# Mutating an antibody Fv against D-alanyl carrier protein

Target, D-alanyl carrier protein: MKEKVLEIFIEVTGNDEISEDLDLNLFDAGLLDSLAIIEVLLQLEEKLGIKLQPTDLEREDMSTVNKLTAFLENRK

Starting Fv, with its heavy (H:) and light (L:) chains each numbered sequentially: VH: EVQLVQSGAEVKKPGSSVKVSCKASGYSFSRQLFSWVRQAPGQGLEWMGEILQYLGYLYYAQKFQGRVTITADESTSTAYMELSSLRSEDTAVYYCARLLPVTRAADYWGQGTLVTVSS VL: NFMLTQPHSVSESPGKTVTISCTRSSGSIGSNPVQWYQQRPGSAPTTVIYRNSFRPSGVPDRFSGSIDSSSNSASLTISGLKTEDEADYYCQSYDSSVRAVVFGGGTKLTVL

Modelled complex:
């Protein structure tokens, strides 16, 4: 899960340095905005089969690689 | 996988309007970014505008501002482009494409719709 | 508002390597990702490079892309040219300051 989430964030942001700090807040770093959020959700569906609406989570749930991974792993 | 299927070829008179449709198969239509791109015979690709319905994004190329209207109907998974006040210079193949929201990279293209404006 | 300029045409023999340039008129080439499209006669474009250097699934690795800040340009390189590579090629970027997609003028590749 974490490896796939990392890959998606790197592809959407174009920033490989995310792999060096999985707790980097991507909103604070200016790497995520409303367009990036939509693209992350599209890639979660297309690559992982995980269907999420923007209303299914808060920004904090996806603010880091570790937080989004934990959010996804806690859905059953 | 997304498939984009466009409406058939049209022949129009100068001064009229044309409305081209683009039916998208696949997921989450309203969260997809659709662009319209045209190509006159023997010429290059020309971006006309885009829509991302979920975010309320609707933008037009400056050249077409005032003549182009882009809409989307989620209930039929169909995007539309309407071009008014047609001239012979508007004779072109009109493409719809799905673009990734961040990069604007097109990863799916419709088959194209030939619009001929005969004087 | 920036423009993307490409050579009108290039030609090369089968088995050789060709490079198609895409020069950005203002602002840095590195500010916005560059895509490359292949268009064969009578067909819709298809993506061969996105985000400067990445290949979509199914695109041969003989297609490569790069950017160069010193010349403010992107390049599409096709090695091991095949006759099926004969097509028009377009670079494309996005001008976020005016929210507009920008295409280069296109390059006709002839394989002789």
């Amino acid at each position: 899960m974490k490896e796939k989430v990392l890959e998606i964030f790197i592809e959407v942001t174009g920033n490989d340095e995310i792999s060096e700090d999985l707790d980097l807040n991507l909103f604070d770093a200016g790497l995520l905005d409303s367009l990036a959020i939509i693209e992350v959700l599209l890639q979660l569906e297309e690559k992982l089969g995980i269907k999420l609406q923007p209303t299914d989570l808060e920004r904090e749930d996806m603010s880091t690689v570790n937080k989004l991974t934990a959010f996804l792993e806690n859905r059953k | 996988e997304v498939q984009l299927v466009q409406s058939g070829a049209e022949v129009k008179k100068p001064g009229s309007s044309v409305k081209v449709s683009c039916k998208a198969s696949g997921y989450s239509f309203s969260r997809q970014l659709f662009s319209w791109v045209r190509q006159a015979p023997g010429q290059g690709l020309e971006w006309m505008g885009e829509i991302l319905q979920y975010l309320g994004y609707l933008y037009y190329a400056q050249k077409f501002q005032g003549r182009v209207t882009i809409t989307a109907d989620e209930s039929t998974s169909t995007a539309y482009m309407e071009l008014s006040s047609l001239r012979s210079e508007d004779t072109a193949v009109y493409y719809c494409a799905r673009l990734l929201p961040v990069t604007r990279a097109a990863d799916y293209w419709g088959q194209g719709t030939l619009v001929t404006v005969s004087s | 508002n920036f423009m993307l300029t490409q050579p009108h045409s290039v030609s090369e023999s089968p088995g050789k390597t060709v490079t198609i340039s895409c020069t950005r008129s203002s602002g840095s080439i590195g500010s916005n990702p560059v895509q490359w499209y292949q268009q064969r006669p009578g067909s819709a474009p298809t993506t061969v490079i996105y985000r400067n250097s990445f290949r979509p699934s199914g695109v041969p690795d003989r297609f490569s892309g790069s950017i160069d800040s010193s010349s403010n340009s992107a390049s599409l390189t096709i090695s091991g040219l095949k006759t099926e590579d004969e097509a028009d090629y377009y670079c494309q970027s996005y001008d976020s300051s005016v929210r507009a997609v920008v295409f280069g003028g296109g390059t006709k590749l002839t394989v002789l």

All structures and outcomes described here were computed, not measured.

## H:P101I

The CDR-H3 mutation H:P101I was predicted to weaken binding. H:Pro101 had rested against the target's helical residues Leu35, Glu39 and Leu42, whereas the mutant could not be placed reliably. Isoleucine is also nonpolar, so the loss may reflect proline's compact shape or its restraint on the loop backbone. The starting design remained the incumbent, the best so far.

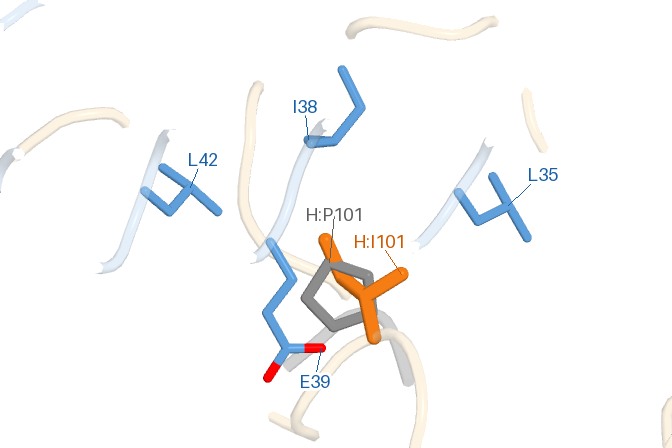
H:P101I beside target Leu35, Ile38, Glu39 and Leu42, with the old side chain gray, the new one orange and target residues blue. Each close-up shows one of several predicted models, with close polar atoms joined by dashes; some don't hold up in repeat predictions, and the text doesn't count them.

## H:V102A + L:Y50F

The mutant H:V102A + L:Y50F was a poorer predicted binder and was dropped. In CDR-H3, H:Val102 had contacted target Leu35, Ala36 and Glu39, with a backbone hydrogen bond to Glu39. The framework residue L:Tyr50 had hydrogen-bonded to target Glu11. Alanine offers less nonpolar surface and phenylalanine lacks the hydroxyl, so either could have been responsible. The mutant's placement was too uncertain to show new contacts.

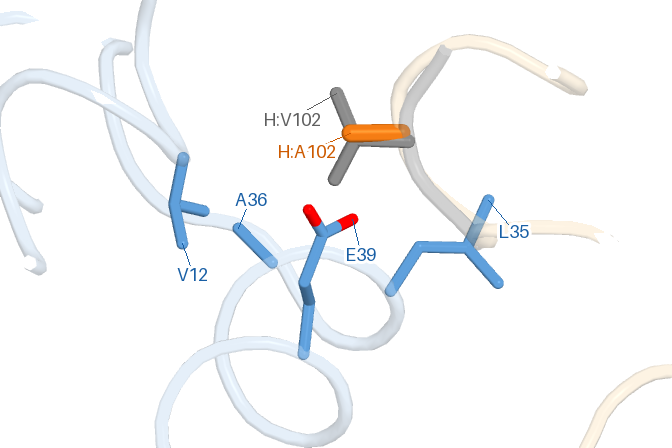
H:V102A overlaid on the earlier design's pose, with target Val12, Leu35, Ala36 and Glu39.

## H:Y57L

In CDR-H2, H:Y57L was predicted to be neutral. The tyrosine had lain against target Leu35, which the leucine only grazed, suggesting that the ring contributed little. The incumbent stayed as it was.

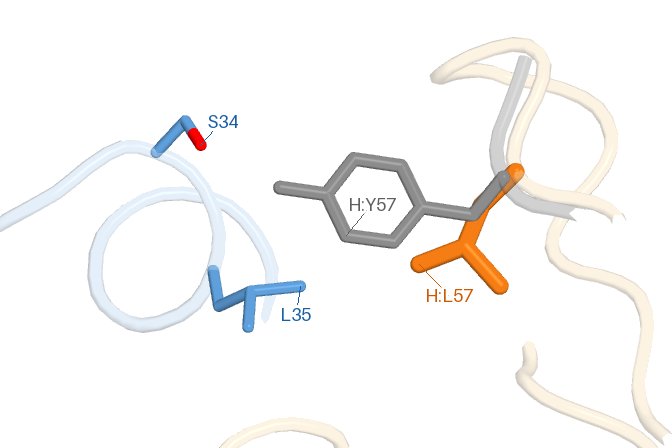
H:Y57L near target Ser34 and Leu35.

## H:T103D + L:Y50N

Together, H:T103D + L:Y50N came out far behind in the prediction and were discarded. H:Thr103 in CDR-H3 had only brushed target Glu39, and the mutant had no dependable binding geometry. An aspartate there might be repelled by that glutamate, while asparagine is probably too short to replace the bond from L:Tyr50 to target Glu11. The two effects could not be separated.

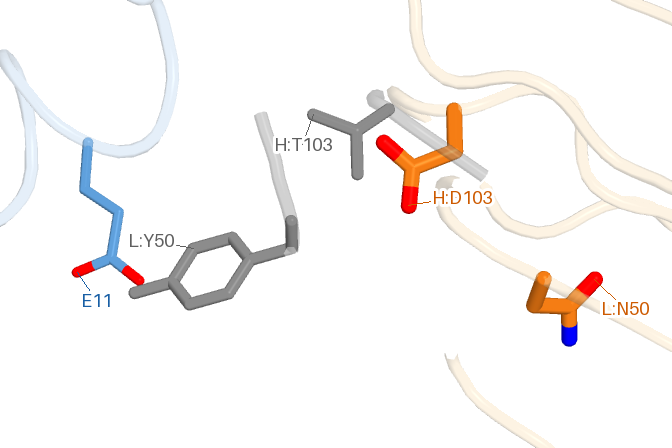
H:T103D + L:Y50N, shown with target Glu11.

## H:R104Y + L:Y50N

The pair H:R104Y + L:Y50N was predicted to diminish binding greatly, leaving the incumbent in place. H:Arg104 in CDR-H3 had made only a glancing contact with target Leu35, and the mutant's position was again uncertain. Since this and the previous mutant shared L:Y50N, that mutation was a suspect, but removing a positive charge near an acidic target could also have mattered.

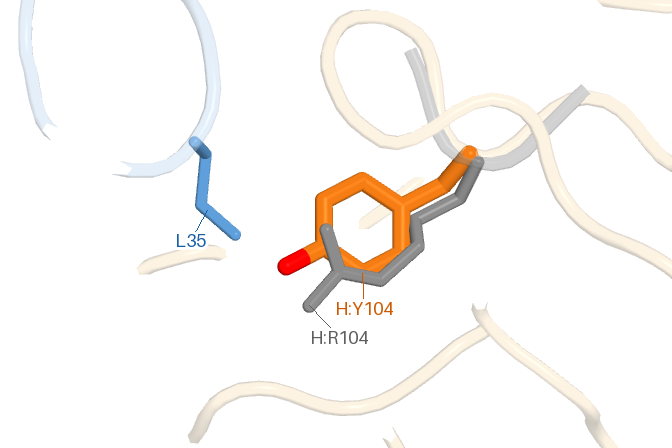
H:R104Y superimposed on the earlier design's pose, next to target Leu35.

## H:Y57L + H:L100R

Combining H:Y57L + H:L100R gave a far better predicted binder, which became the incumbent. In CDR-H3, H:Leu100 had scarcely reached target Glu39. The longer, positively charged H:Arg100 lay along Glu39 and formed salt bridges to it and to target Glu46, two helical turns away. H:Leu57 again loosened the contact with target Leu35. Because H:Y57L alone had been neutral, the arginine most likely supplied the gain.

Elsewhere, H:Ser28 added a backbone hydrogen bond to target Glu45. L:Tyr50 lost its bond to target Glu11, and L:Arg51 settled against Glu11 while releasing target Val12 and Gly14.

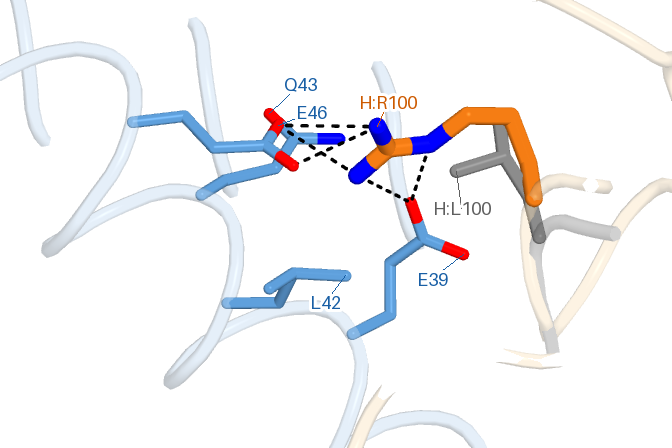
H:L100R among target Glu39, Leu42, Gln43 and Glu46.

## H:Q32R

H:Q32R, in CDR-H1, was predicted to be deleterious and was not kept. The arginine preserved the glutamine's contact with target Leu42 and added a salt bridge to target Glu46, while H:Arg31 reached target Pro54. However, H:Tyr27 came away from Glu46, and H:Ser28 lost its hydrogen bonds to target Glu45. With H:Arg98 and H:Arg100 already paired with Glu46, another arginine probably offered too little to repay that disruption.

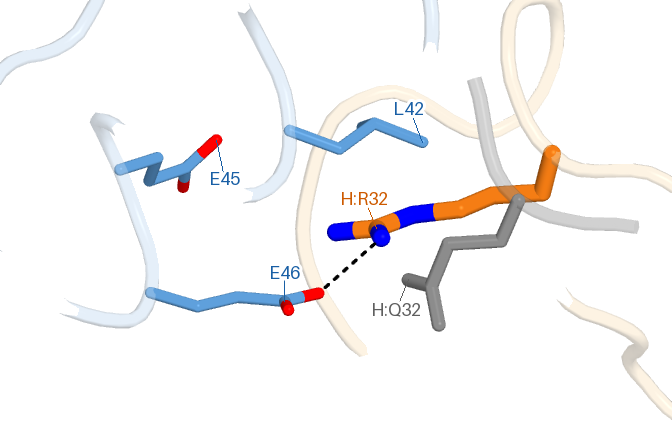
H:Q32R with target Leu42, Glu45 and Glu46.

## H:S28D

The CDR-H1 mutant H:S28D came out behind the incumbent in the prediction. Serine had hydrogen-bonded to target Glu45 through both backbone and side chain, but aspartate merely skimmed target Gln53, plausibly because Glu45 repelled it. Although H:Arg31 and H:Pro101 gained some packing, H:Val102 lost its backbone bond to target Glu39, and H:Asp107 ended up near the like-charged target Glu46. The serine was retained.

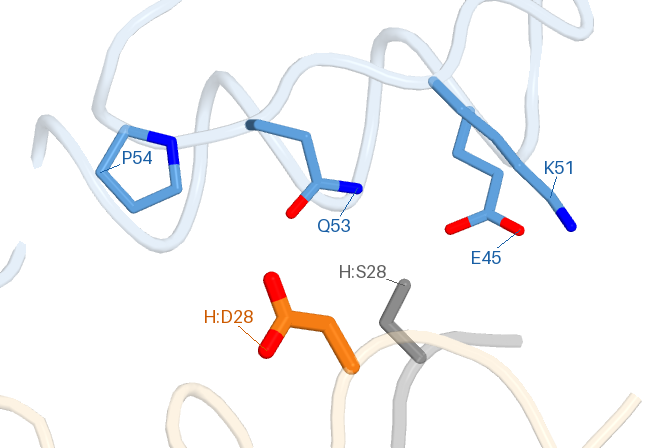
H:S28D alongside target Glu45, Lys51, Gln53 and Pro54.

## H:R104E

Reversing a charge with H:R104E was predicted to weaken binding severely, so the arginine stayed. Its marginal contact with target Leu35 did not explain so large an effect, and the mutant could not be positioned with confidence. Longer-range repulsion from the target's glutamates or a change in the shape of CDR-H3 may have been involved.

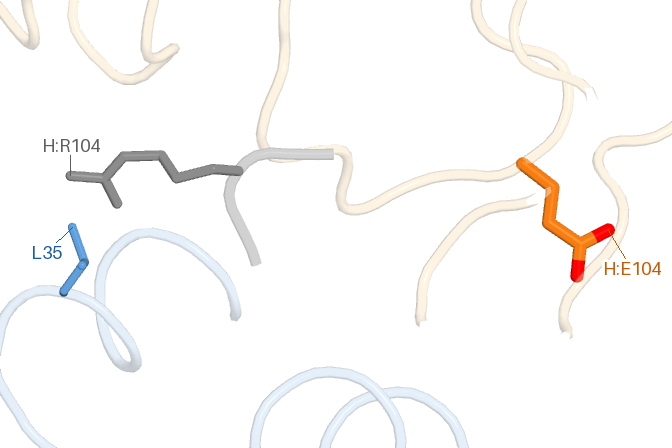
H:R104E laid over the earlier design's pose, with target Leu35.

## L:F54K

In CDR-L2, L:F54K was predicted to boost binding and joined the incumbent. Neither phenylalanine nor lysine made a lasting contact with the target. Nearby, L:Tyr50 regained its hydrogen bond to target Glu11, and L:Arg51 exchanged its packing against Glu11 for a bond to the backbone of target Val12. The benefit seemed indirect, perhaps arising from a small loop adjustment or from extra positive charge near an acidic surface.

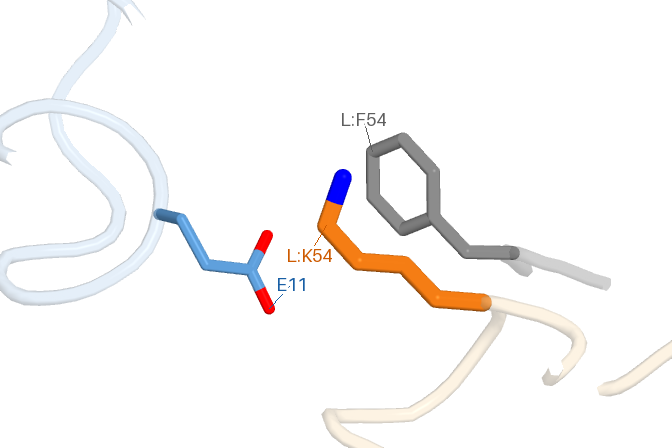
L:F54K, shown with target Glu11.

## H:R100L

The reversion H:R100L made a poorer predicted binder and was rejected. Leucine still lay against target Glu39 but could not form the salt bridges to Glu39 and Glu46. H:Arg31 also lost contact with target Ile38, as did H:Leu55 with target Leu35. This single mutation supported the inference that H:Arg100 mattered for its charge as well as its reach.

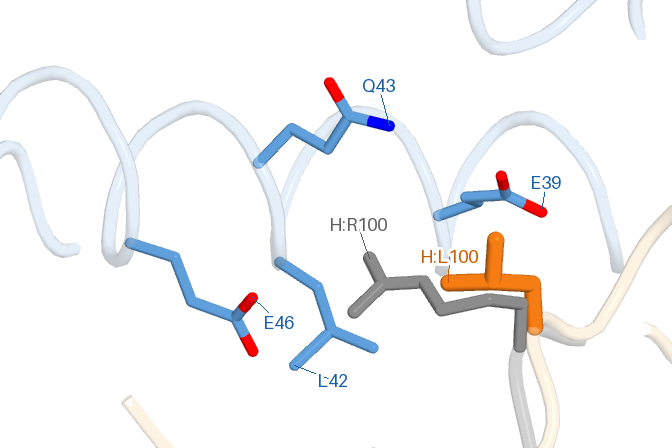
H:R100L beside target Glu39, Leu42, Gln43 and Glu46.

## H:R31L

H:R31L, in CDR-H1, was predicted to strengthen binding, and this mutant became the incumbent. H:Arg31 had formed a salt bridge with target Glu45 in the starting design, but by now it contacted target Ile38 and hydrogen-bonded to the backbone of Leu52 in a target loop. Leucine gave up that bond and nestled among target Ile38, Leu42 and Pro54. This nonpolar patch probably suited a hydrocarbon side chain better than a charged one, which is costly to withdraw from water.

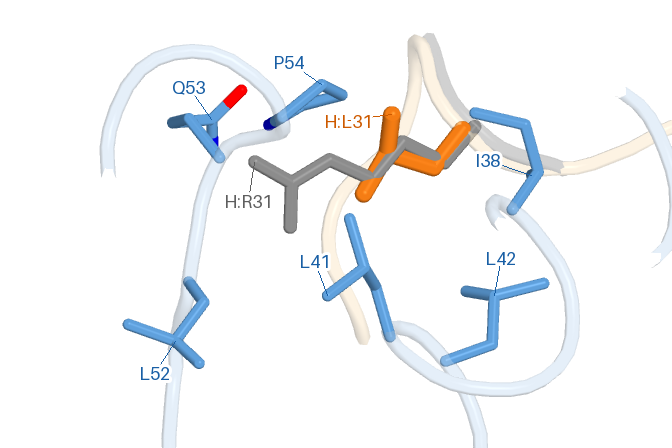
H:R31L among target Ile38, Leu41, Leu42, Leu52, Gln53 and Pro54.

## H:L31V + H:L55T

With H:L31V + H:L55T, the Fv was a much poorer predicted binder, so both leucines stayed. H:Val31 still touched target Ile38 and Pro54 but no longer Leu42. In CDR-H2, H:Leu55 had spanned target Ser34, Leu35 and Ile38, whereas threonine kept only Ile38.

H:Leu57 picked up target Leu35, but H:Gln32 lost target Leu42, L:Arg51 lost target Gly14, and H:Asp107 approached target Glu46. The shorter side chains apparently covered the nonpolar face of the helix less well, though neither could be blamed individually.

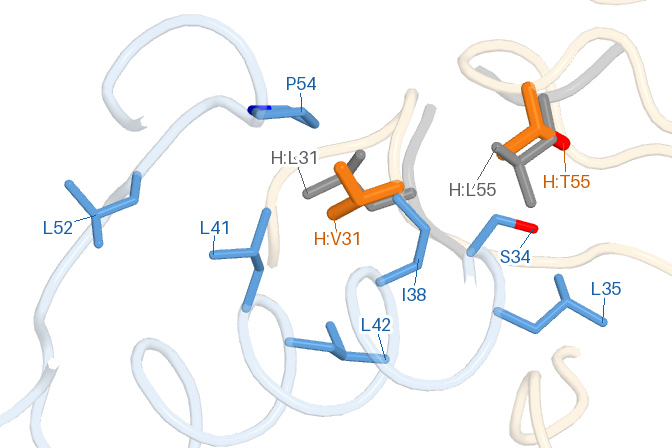
H:L31V + H:L55T with target Ser34, Leu35, Ile38, Leu42 and Pro54.

## H:R104W + L:R51Q

The combination H:R104W + L:R51Q was predicted to diminish binding and was set aside. Despite its bulk, H:Trp104 only grazed target Leu35, as arginine had. In CDR-L2, L:Arg51 had hydrogen-bonded to the backbone of target Glu11 and Val12 and rested on Gly14, while glutamine held no stable contact. H:Pro101 gained target Ile38, but H:Leu31 and H:Gln32 lost target Leu42, and H:Val102 lost its bond to target Glu39. The contacts pointed toward L:R51Q, yet both mutations removed a positive charge and neither was tested alone.

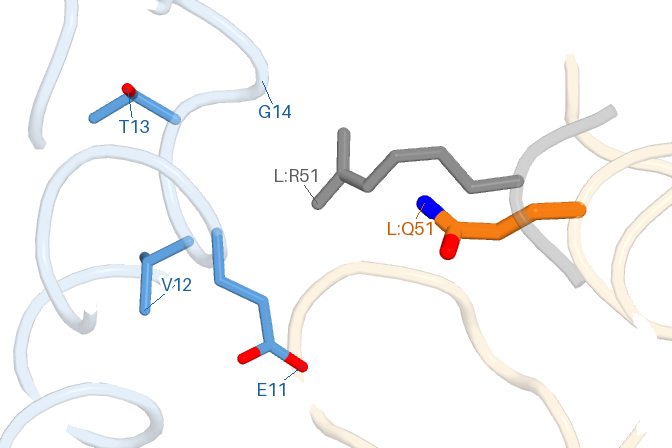
L:R51Q near target Glu11, Val12, Thr13 and Gly14.

## H:R100Y + L:Y50L

The mutant H:R100Y + L:Y50L came out behind in the prediction, and the incumbent stood. H:Tyr100 kept contact with target Glu39 but lacked the salt bridges, and H:Asp107 lay close to target Glu46. L:Tyr50 had by then been only lightly touching target Glu11, and leucine made no persistent contact. L:Arg51 also let go of target Val12 and Gly14. A cost from losing H:Arg100 agreed with the earlier reversion, although L:Y50L may have contributed.

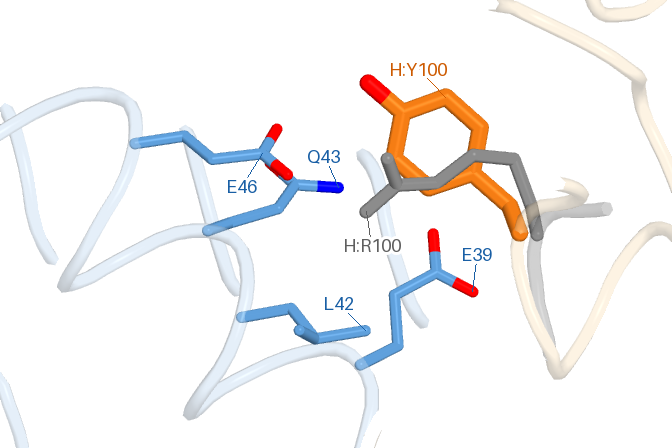
H:R100Y with target Glu39, Leu42, Gln43 and Glu46.

## The final design: H:R31L + H:Y57L + H:L100R + L:F54K

The best design was the incumbent established by H:R31L. It was a far better predicted binder than the starting Fv, with a confidently modelled interface.

Final sequence: VH: EVQLVQSGAEVKKPGSSVKVSCKASGYSFSLQLFSWVRQAPGQGLEWMGEILQYLGLLYYAQKFQGRVTITADESTSTAYMELSSLRSEDTAVYYCARLRPVTRAADYWGQGTLVTVSS VL: NFMLTQPHSVSESPGKTVTISCTRSSGSIGSNPVQWYQQRPGSAPTTVIYRNSKRPSGVPDRFSGSIDSSSNSASLTISGLKTEDEADYYCQSYDSSVRAVVFGGGTKLTVL

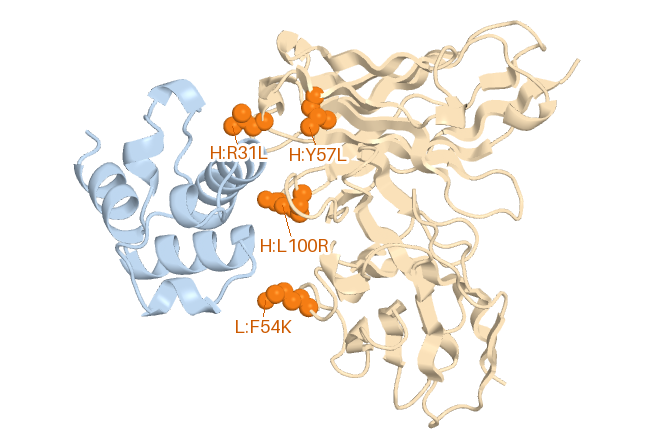
The whole final complex, with the target pale blue, the binder pale orange and side chains that differ from the start as orange spheres.

## What the predictions favored

The predictions favored a binder that matched both the acidic and the nonpolar parts of the target surface from Ser34 to Glu46. For the acidic part, that meant H:Arg100 bridging target Glu39 and Glu46, supported by H:Arg98, with H:Tyr27 and the small, uncharged H:Ser28 at target Glu45. For target Leu35, Ile38, Leu42 and nearby Pro54, it meant leucine-sized side chains at H:31 and H:55, together with H:Gln32, H:Tyr54, H:Pro101 and H:Val102. Position H:57 accepted either tyrosine or leucine.

In the light chain, the favored design had L:Arg51 on the target backbone at Glu11 and Val12, and lysine at L:54 outside direct contact. Keeping L:Tyr50 looked prudent, although it was only ever changed alongside another residue.

The predictions disfavored acidic residues at H:28 and H:104, isoleucine in place of H:Pro101, uncharged replacements for H:Arg100, and shortening H:Leu31 and H:Leu55 together. Positive charge was not a general remedy: arginine lost to leucine on the nonpolar patch at H:31, and to glutamine at H:32, where its salt bridge came with the loss of neighboring hydrogen bonds.